Q: A glutamate juts from a helix of the target, a rhodanese domain-containing protein from Thermodesulfovibrio. What meets it in the starting nanobody?

Target: MLDPDLGTIMVEEFKKITGKIPPNMIILDVRDSEKTQMGIIKGAKNIPVNELKDRLNELPKDKEIVVHCATGMRAEMAYNILKEAGYNVKFLDAIIQIKKGGKYTITEN

Nanobody: QVQLVESGGGLVQAGGSLRLSCAASGFTEPIRHMYWYRQAPGKEREWVAAILLRKDITEYADSVKGRFTISRDNAKNTVYLQMNSLKPEDTAVYYCYVRERRRYWGQGTQVTVSA

Folding the sequences together gives this model.
């Protein structure tokens, strides 16, 4: 057994941190950029998962990165990239629908 | 006990098609996501496609979007990867992946696309 940690964040914890993002955390939205025109969580940074490996220098290593997408699938991909690169990271394994203004609804997978 | 078994790989000419299968067994709870990854010689393993089984929501890597389709058999824990318009760049070992309480990988199935 080589990977006892799944790297997920609880939905309730995600709701707390997106309400007021702690200064030691970054919310990373890994959806394709056109999806963010429909809404993005206030204060989140968008780097599409396909660009992430080439854009790691935009992310601080001294903060916890919390990754989300729309369904959790691209977020897990991003988690793997960031973990391999030595970042402190968790990802949201949930369906999230984000509206203009950054409000959202969330359903656990 | 837990087992993921890929099948359907083979040799095909560019422009051709293959259908891969991943059969999952030994899981005690319903599987929620199934993924396809691939690894070409000398390269890192890369994500190809994913499906959220309860909602049939699918996602694809840009390199395969429009050519590959992931689907599933509702009667069993089996997903398929229909690969159309294959290119030599698609040559790789294709792996099935499931993450529930642990991460599980299949043994892989070789896909070789000749020019």
């Amino acid at each position: 057994m080589l990977d006892p940690d799944l790297g997920t964040i609880m939905v309730e914890e995600f709701k707390k941190i997106t309400g007021k993002i702690p200064p030691n955390m970054i919310i990373l939205d890994v959806r394709d950029s056109e999806k963010t025109q429909m809404g993005i969580i206030k204060g989140a940074k968008n780097i599409p998962v396909n660009e992430l490996k080439d854009r790691l220098n935009e992310l601080p290593k001294d903060k916890e990165i919390v990754v989300h997408c729309a369904t959790g699938m691209r977020a897990e991909m991003a988690y793997n990239i960031l973990k391999e690169a030595g970042y402190n990271v968790k990802f949201l394994d949930a369906i999230i629908q984000i509206k203009k203004g950054g409000k959202y609804t969330i359903t656990e997978n | 006990q837990v087992q993921l078994v890929e099948s359907g790989g083979g040799l095909v000419q560019a422009g051709g098609s293959l259908r891969l299968s991943c059969a999952a067994s030994g899981f005690t709870e319903p599987i929620r996501h199934m993924y396809w990854y691939r690894q070409a010689p000398g390269k890192e393993r890369e994500w190809v496609a994913a499906i959220l089984l309860r909602k049939d929501i699918t996602e694809y890597a840009d390199s395969v979007k429009g050519r590959f389709t992931i689907s599933r058999d509702n009667a069993k824990n089996t997903v398929y990867l229909q690969m159309n318009s294959l290119k030599p760049e698609d040559t790789a070992v294709y792996y099935c992946y499931v993450r529930e309480r642990r991460r599980y990988w299949g043994q892989g199935t070789q896909v070789t696309v000749s020019a």

A: That is Glu76, met by binder Tyr35 in the CDR1 loop and Tyr97 and Arg99 in CDR3. Numbering runs sequentially along each chain, without an antibody scheme. Every structure and outcome here is computed, not measured. The reference is the best design so far.

Q: Is the binder predicted to bind better with glutamate 59 to lysine and arginine 102 to glycine?

A: No, it is predicted to be far worse, with no reliable pose. In CDR2, Glu59 hydrogen-bonds to target Thr71 and salt-bridges Arg74, which lysine would probably repel. CDR3's Arg102 only grazes the target.

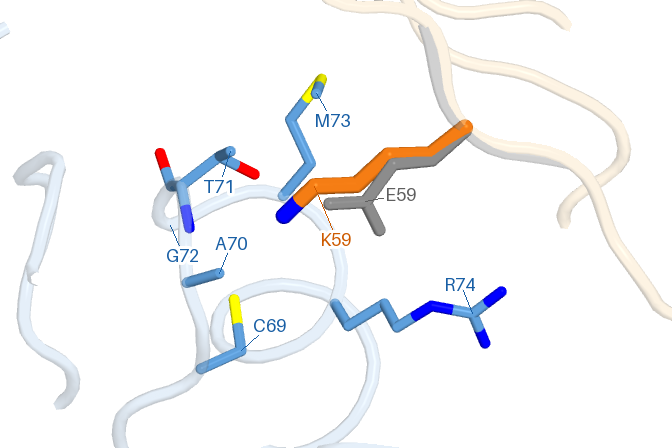
Glutamate 59 to lysine, overlaid on the earlier pose near target Thr71 and Arg74, with the old side chain gray, the new orange and target residues blue. Dashes in these pictures mark polar contacts in a single prediction; the description keeps to bonds found in a majority of the models.

Q: What's the likely effect of tyrosine 97 to arginine and arginine 102 to lysine?

A: Likely a large loss, with no dependable placement. Tyr97 rests against target Glu76 and hydrogen-bonds to it; a complementary charge may not replace that fit.

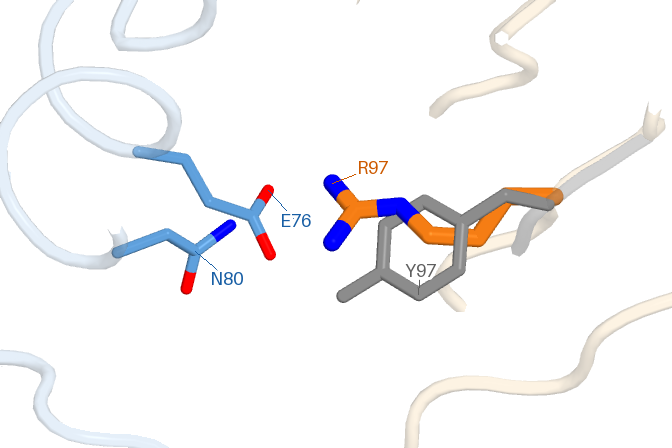
Tyrosine 97 to arginine, overlaid on the earlier pose near target Glu76 and Asn80.

Q: Would arginine 99 to leucine and arginine 103 to leucine be expected to raise or lower binding?

A: Lower it, most likely, leaving the pose uncertain. Leucines cannot supply Arg99's salt bridges to target Glu76 and Asp93, or Arg103's hydrogen bonds to the target backbone at Asp5 and Leu6.

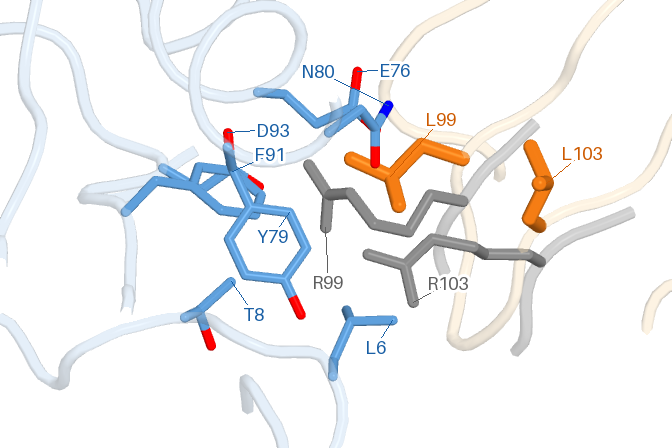
Arginines 99 and 103 to leucine, near target Leu6, Glu76 and Asp93.

Q: How does isoleucine 51 to valine with leucine 52 to glutamine stack up?

A: Behind the reference, as modelled. Position 51 stays marginal, while its CDR2 neighbor leaves target Ile95 for Met73 and a hydrogen bond to Asn109. Losing that nonpolar pairing may hurt.

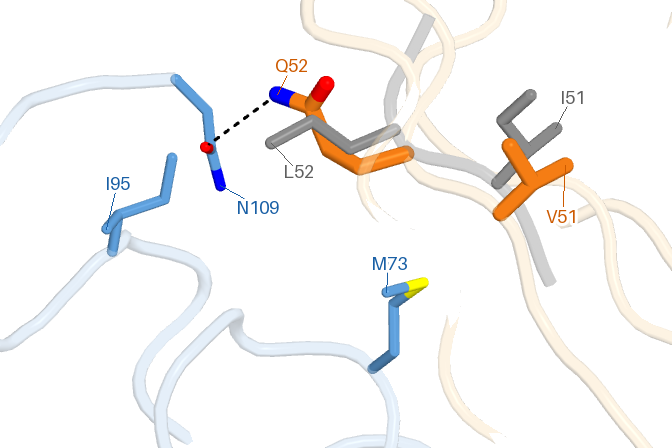
Isoleucine 51 to valine and leucine 52 to glutamine, near target Met73, Ile95 and Asn109.

Q: Is predicted binding better with tyrosine 35 to histidine and arginine 99 to glutamate?

A: No, worse in the prediction, which finds no trustworthy pose. Tyr35 touches target Met73 and hydrogen-bonds to Glu76. Histidine is shorter, and Glu99 would plausibly be repelled by arginine's acidic partners.

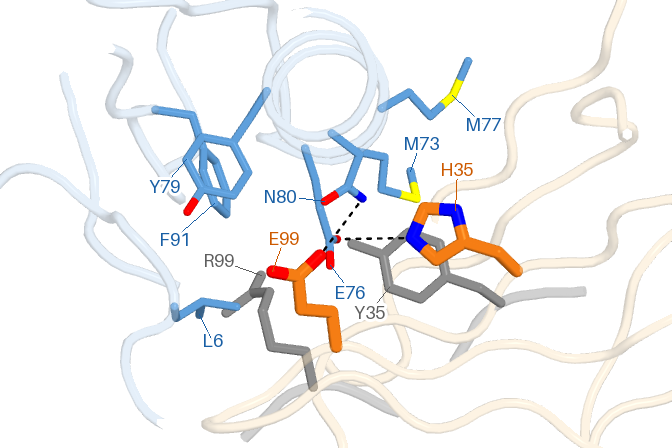
Tyrosine 35 to histidine and arginine 99 to glutamate, near target Met73 and Glu76.

Q: What should tyrosine 97 to asparagine and glutamate 100 to threonine do?

A: They are expected to weaken binding. Asn97, perhaps too short, loses target Glu76, and binder Tyr35 slips off Met73. CDR3 position 100 stays peripheral.

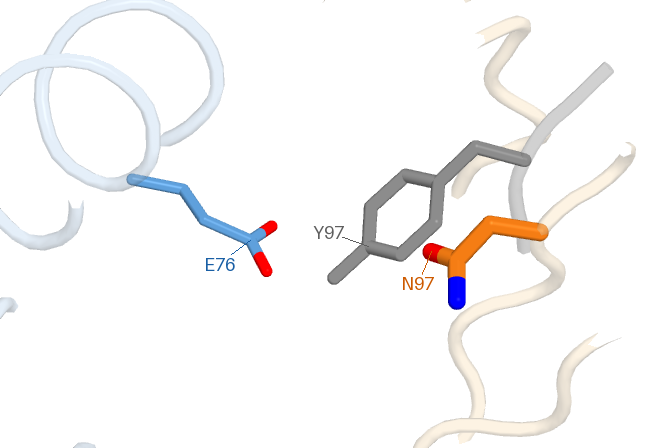
Tyrosine 97 to asparagine, near target Glu76.

Q: Would histidine 33 to tyrosine and leucine 52 to tryptophan be expected to raise or lower binding?

A: Raise it greatly, most likely, making this the reference. In CDR1, Tyr33 keeps histidine's contacts with target Met73 and Asn109 and adds a hydrogen bond to Thr71's backbone. Trp52 covers target Thr71 as well as Ile95. Either larger ring could be responsible.

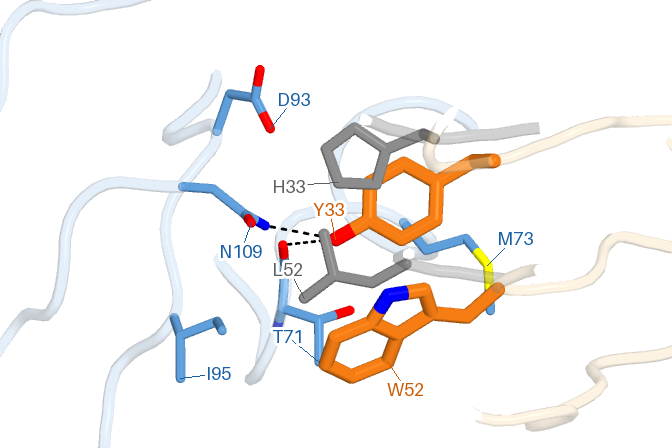
Histidine 33 to tyrosine and leucine 52 to tryptophan, near target Thr71, Met73, Ile95 and Asn109.

Q: How does methionine 34 to leucine, arginine 99 to tryptophan and glutamate 100 to aspartate compare?

A: Far behind, by prediction, with no settled pose. Binder positions 34 and 100 have little target contact to lose, so Arg99's missing salt bridges are a suspect, though nothing isolates them.

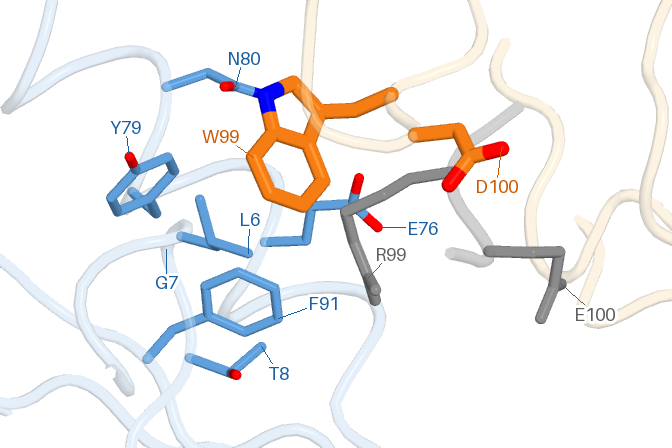
Arginine 99 to tryptophan and glutamate 100 to aspartate, near target Leu6, Glu76 and Phe91.

Q: Does modelled binding improve with tyrosine 35 to phenylalanine and tyrosine 97 to threonine?

A: No, it is predicted to worsen. The binder sits differently, and both hydrogen bonds to target Glu76 disappear. Phe35 lies against Glu76 and Met77 but lacks a hydroxyl; Thr97 makes no lasting contact.

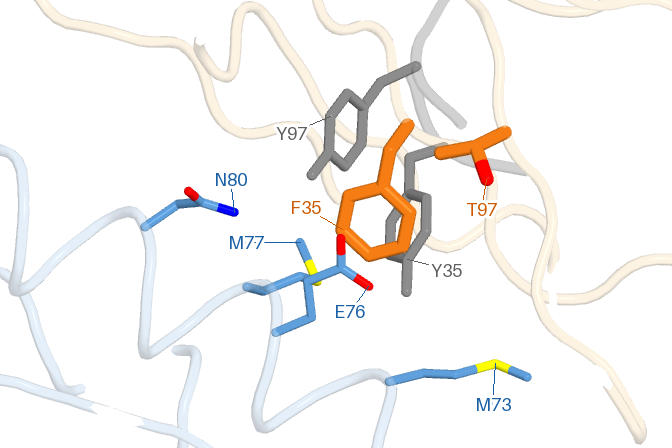
Tyrosine 35 to phenylalanine and tyrosine 97 to threonine, near target Glu76 and Met77.

Q: What's the likely effect of glutamate 29 to arginine, tryptophan 52 to leucine and arginine 103 to histidine?

A: Likely a gain, and all three carry forward. The pose shifts: Leu52 meets target Met73, Ile95 and Asn109, while His103 trades the target's Asp5 and Leu6 for Asn80. CDR1's Arg29 only brushes the target, but binder Arg32 gains a salt bridge to Glu76. Trp52 appears dispensable, hinting that Tyr33 matters more.

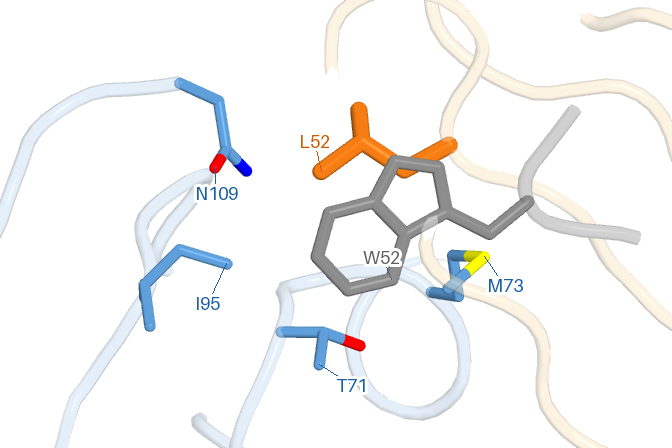
Tryptophan 52 to leucine, near target Met73, Ile95 and Asn109.

Q: Would arginine 32 to lysine and arginine 99 to tryptophan be predicted to raise or lower binding?

A: Lower it sharply, most likely. Both arginines salt-bridge target Glu76, and neither replacement does. Lys32 keeps target Asp93 and reaches Asn109; Trp99 lies against Glu76 and Phe91. Leaving Glu76 without either positive partner may be the cost.

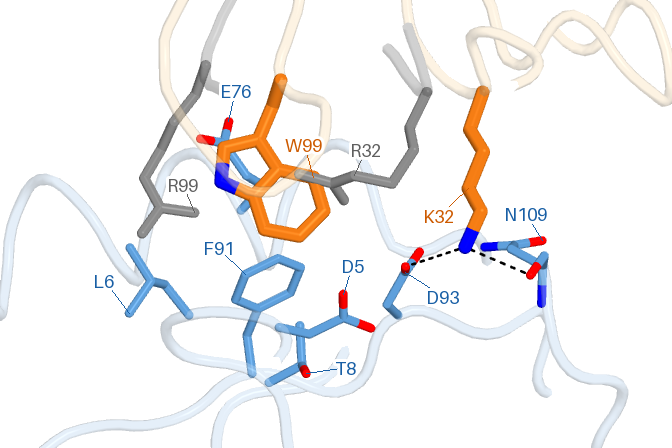
Arginine 32 to lysine and arginine 99 to tryptophan, near target Glu76, Phe91 and Asp93.

Q: How does arginine 99 to tryptophan with arginine 101 to glycine stack up?

A: Ahead in the prediction, so it becomes the reference. Trp99 gives up the salt bridge but keeps the hydrogen bond to target Leu6's backbone and lies against Leu6, Glu76, Tyr79 and Asn80. Gly101 releases target Asp3, which binder Arg29 now salt-bridges. Tryptophan may suit here because Arg32 still pairs with Glu76, or because glycine lets CDR3 adjust.

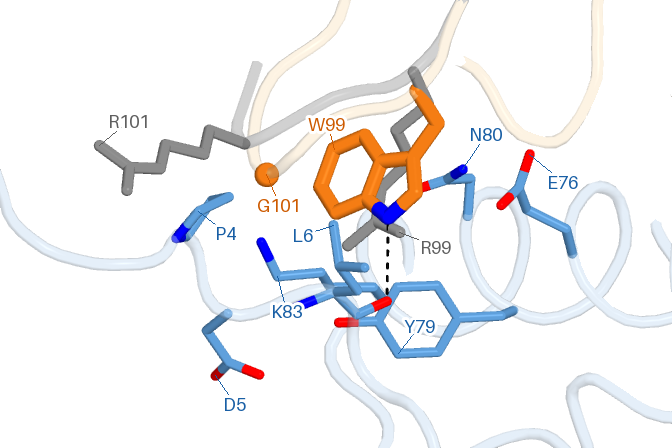
Arginine 99 to tryptophan and arginine 101 to glycine, near target Leu6, Glu76, Tyr79 and Asn80.

Q: Is predicted binding better with leucine 52 to histidine, arginine 54 to threonine and glycine 101 to methionine?

A: No, far worse as computed, with no credible pose. Leu52 sits against target Met73 and Asn109, where polar histidine may fit poorly. CDR2's Arg54 is peripheral, and Met101 could crowd the target's N-terminal loop.

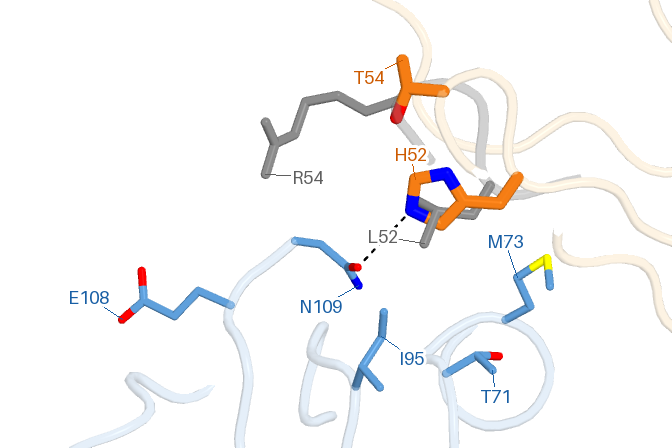
Leucine 52 to histidine and arginine 54 to threonine, near target Met73, Glu108 and Asn109.

Q: What should isoleucine 51 to proline, glycine 101 to glutamate and histidine 103 to threonine do?

A: Likely cause a large loss; the binder finds no reliable position. Proline could distort CDR2, Glu101 would bring negative charge near target Asp5, and Thr103 may miss histidine's partner, Asn80.

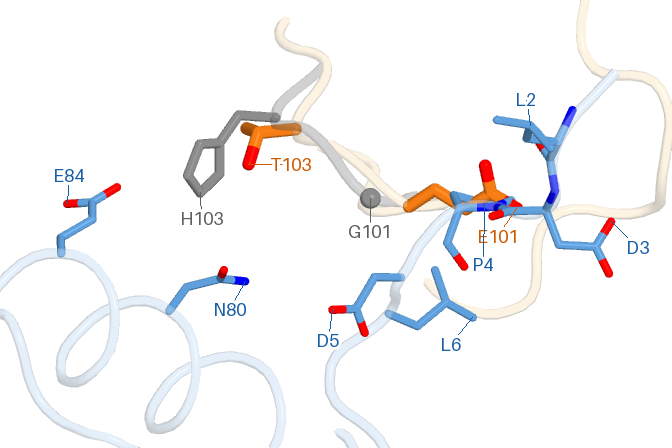
Glycine 101 to glutamate and histidine 103 to threonine, overlaid on the earlier pose near target Asp3, Asp5 and Asn80.

Q: Would threonine 28 to leucine, arginine 32 to phenylalanine and tyrosine 33 to histidine be expected to raise or lower binding?

A: Lower it, most likely. CDR1 position 28 stays clear of the target. Phe32 forfeits the salt bridges to target Glu76 and Asp93, and His33 loses tyrosine's hydrogen bonds to Thr71 and Asn109. Both charge and reach plausibly matter.

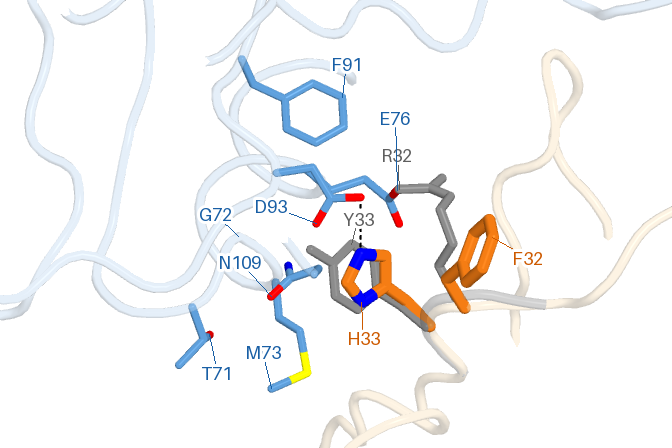
Arginine 32 to phenylalanine and tyrosine 33 to histidine, near target Thr71, Glu76, Asp93 and Asn109.

Q: How does isoleucine 51 to valine with glutamate 59 to histidine compare?

A: Far behind in the prediction. His59 keeps target Thr71 and Met73 but loses the salt bridge to Arg74, and framework Trp47 also loses that arginine. Position 51 has little contact to lose, so the missing charge is the likelier cause.

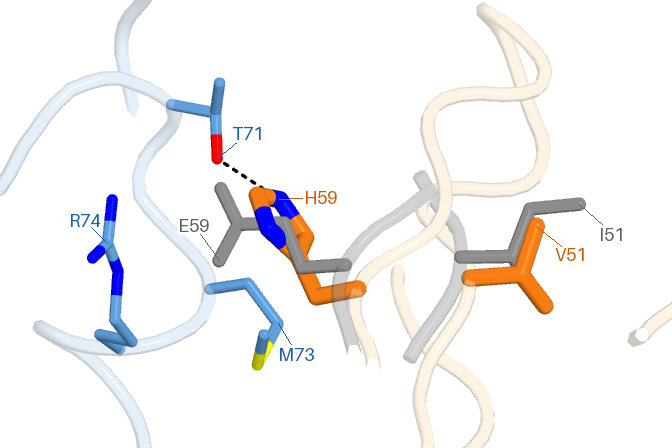
Isoleucine 51 to valine and glutamate 59 to histidine, near target Thr71, Met73 and Arg74.

Q: Does modelled binding improve with alanine 50 to arginine, glutamate 59 to valine and glutamate 100 to glutamine?

A: No, it is predicted to be far worse, without a dependable pose. CDR2's Ala50 nestles against target Met73, where arginine may not fit. Val59 cannot salt-bridge target Arg74, and Glu100's contact with target Pro4 may also suffer.

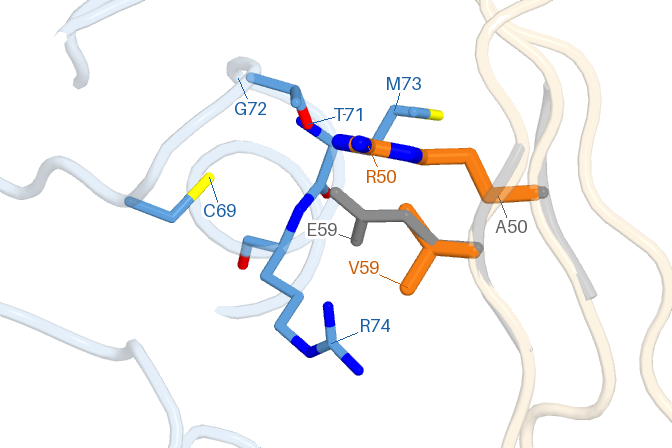
Alanine 50 to arginine and glutamate 59 to valine, overlaid on the earlier pose near target Met73 and Arg74.

Q: Which design is best overall?

A: The one carrying Arg29, Tyr33, Trp99, Gly101 and His103, with Leu52 restored. It has a confidently modelled interface and is predicted to bind far better than the start.

Final sequence: QVQLVESGGGLVQAGGSLRLSCAASGFTRPIRYMYWYRQAPGKEREWVAAILLRKDITEYADSVKGRFTISRDNAKNTVYLQMNSLKPEDTAVYYCYVWEGRHYWGQGTQVTVSA

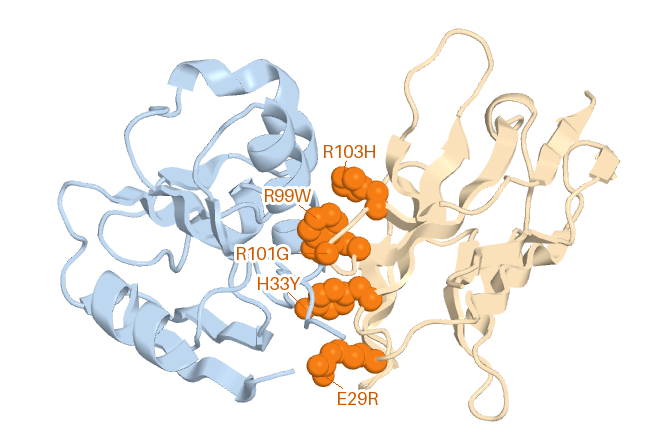
The final complex, target pale blue and binder pale orange, with side chains that differ from the start as orange spheres.

Q: What does this target want from a binder?

A: The predictions favor binder Tyr33, Tyr35, small Ala50 and nonpolar Leu52 around target Met73. They favor complementary charges: binder Glu59 against target Arg74, Arg32 against Glu76 and Asp93, and Arg29 against Asp3. In CDR3, they favor Tyr97 and His103 beside target Asn80, and Trp99 across Leu6 and Tyr79 when Arg32 and Gly101 accompany it.

They disfavor removing the acid at binder position 59, replacing Tyr35 or Tyr97, making position 52 polar, and leaving target Glu76 without an arginine partner. Because the changes come in groups, each single-position preference remains an inference.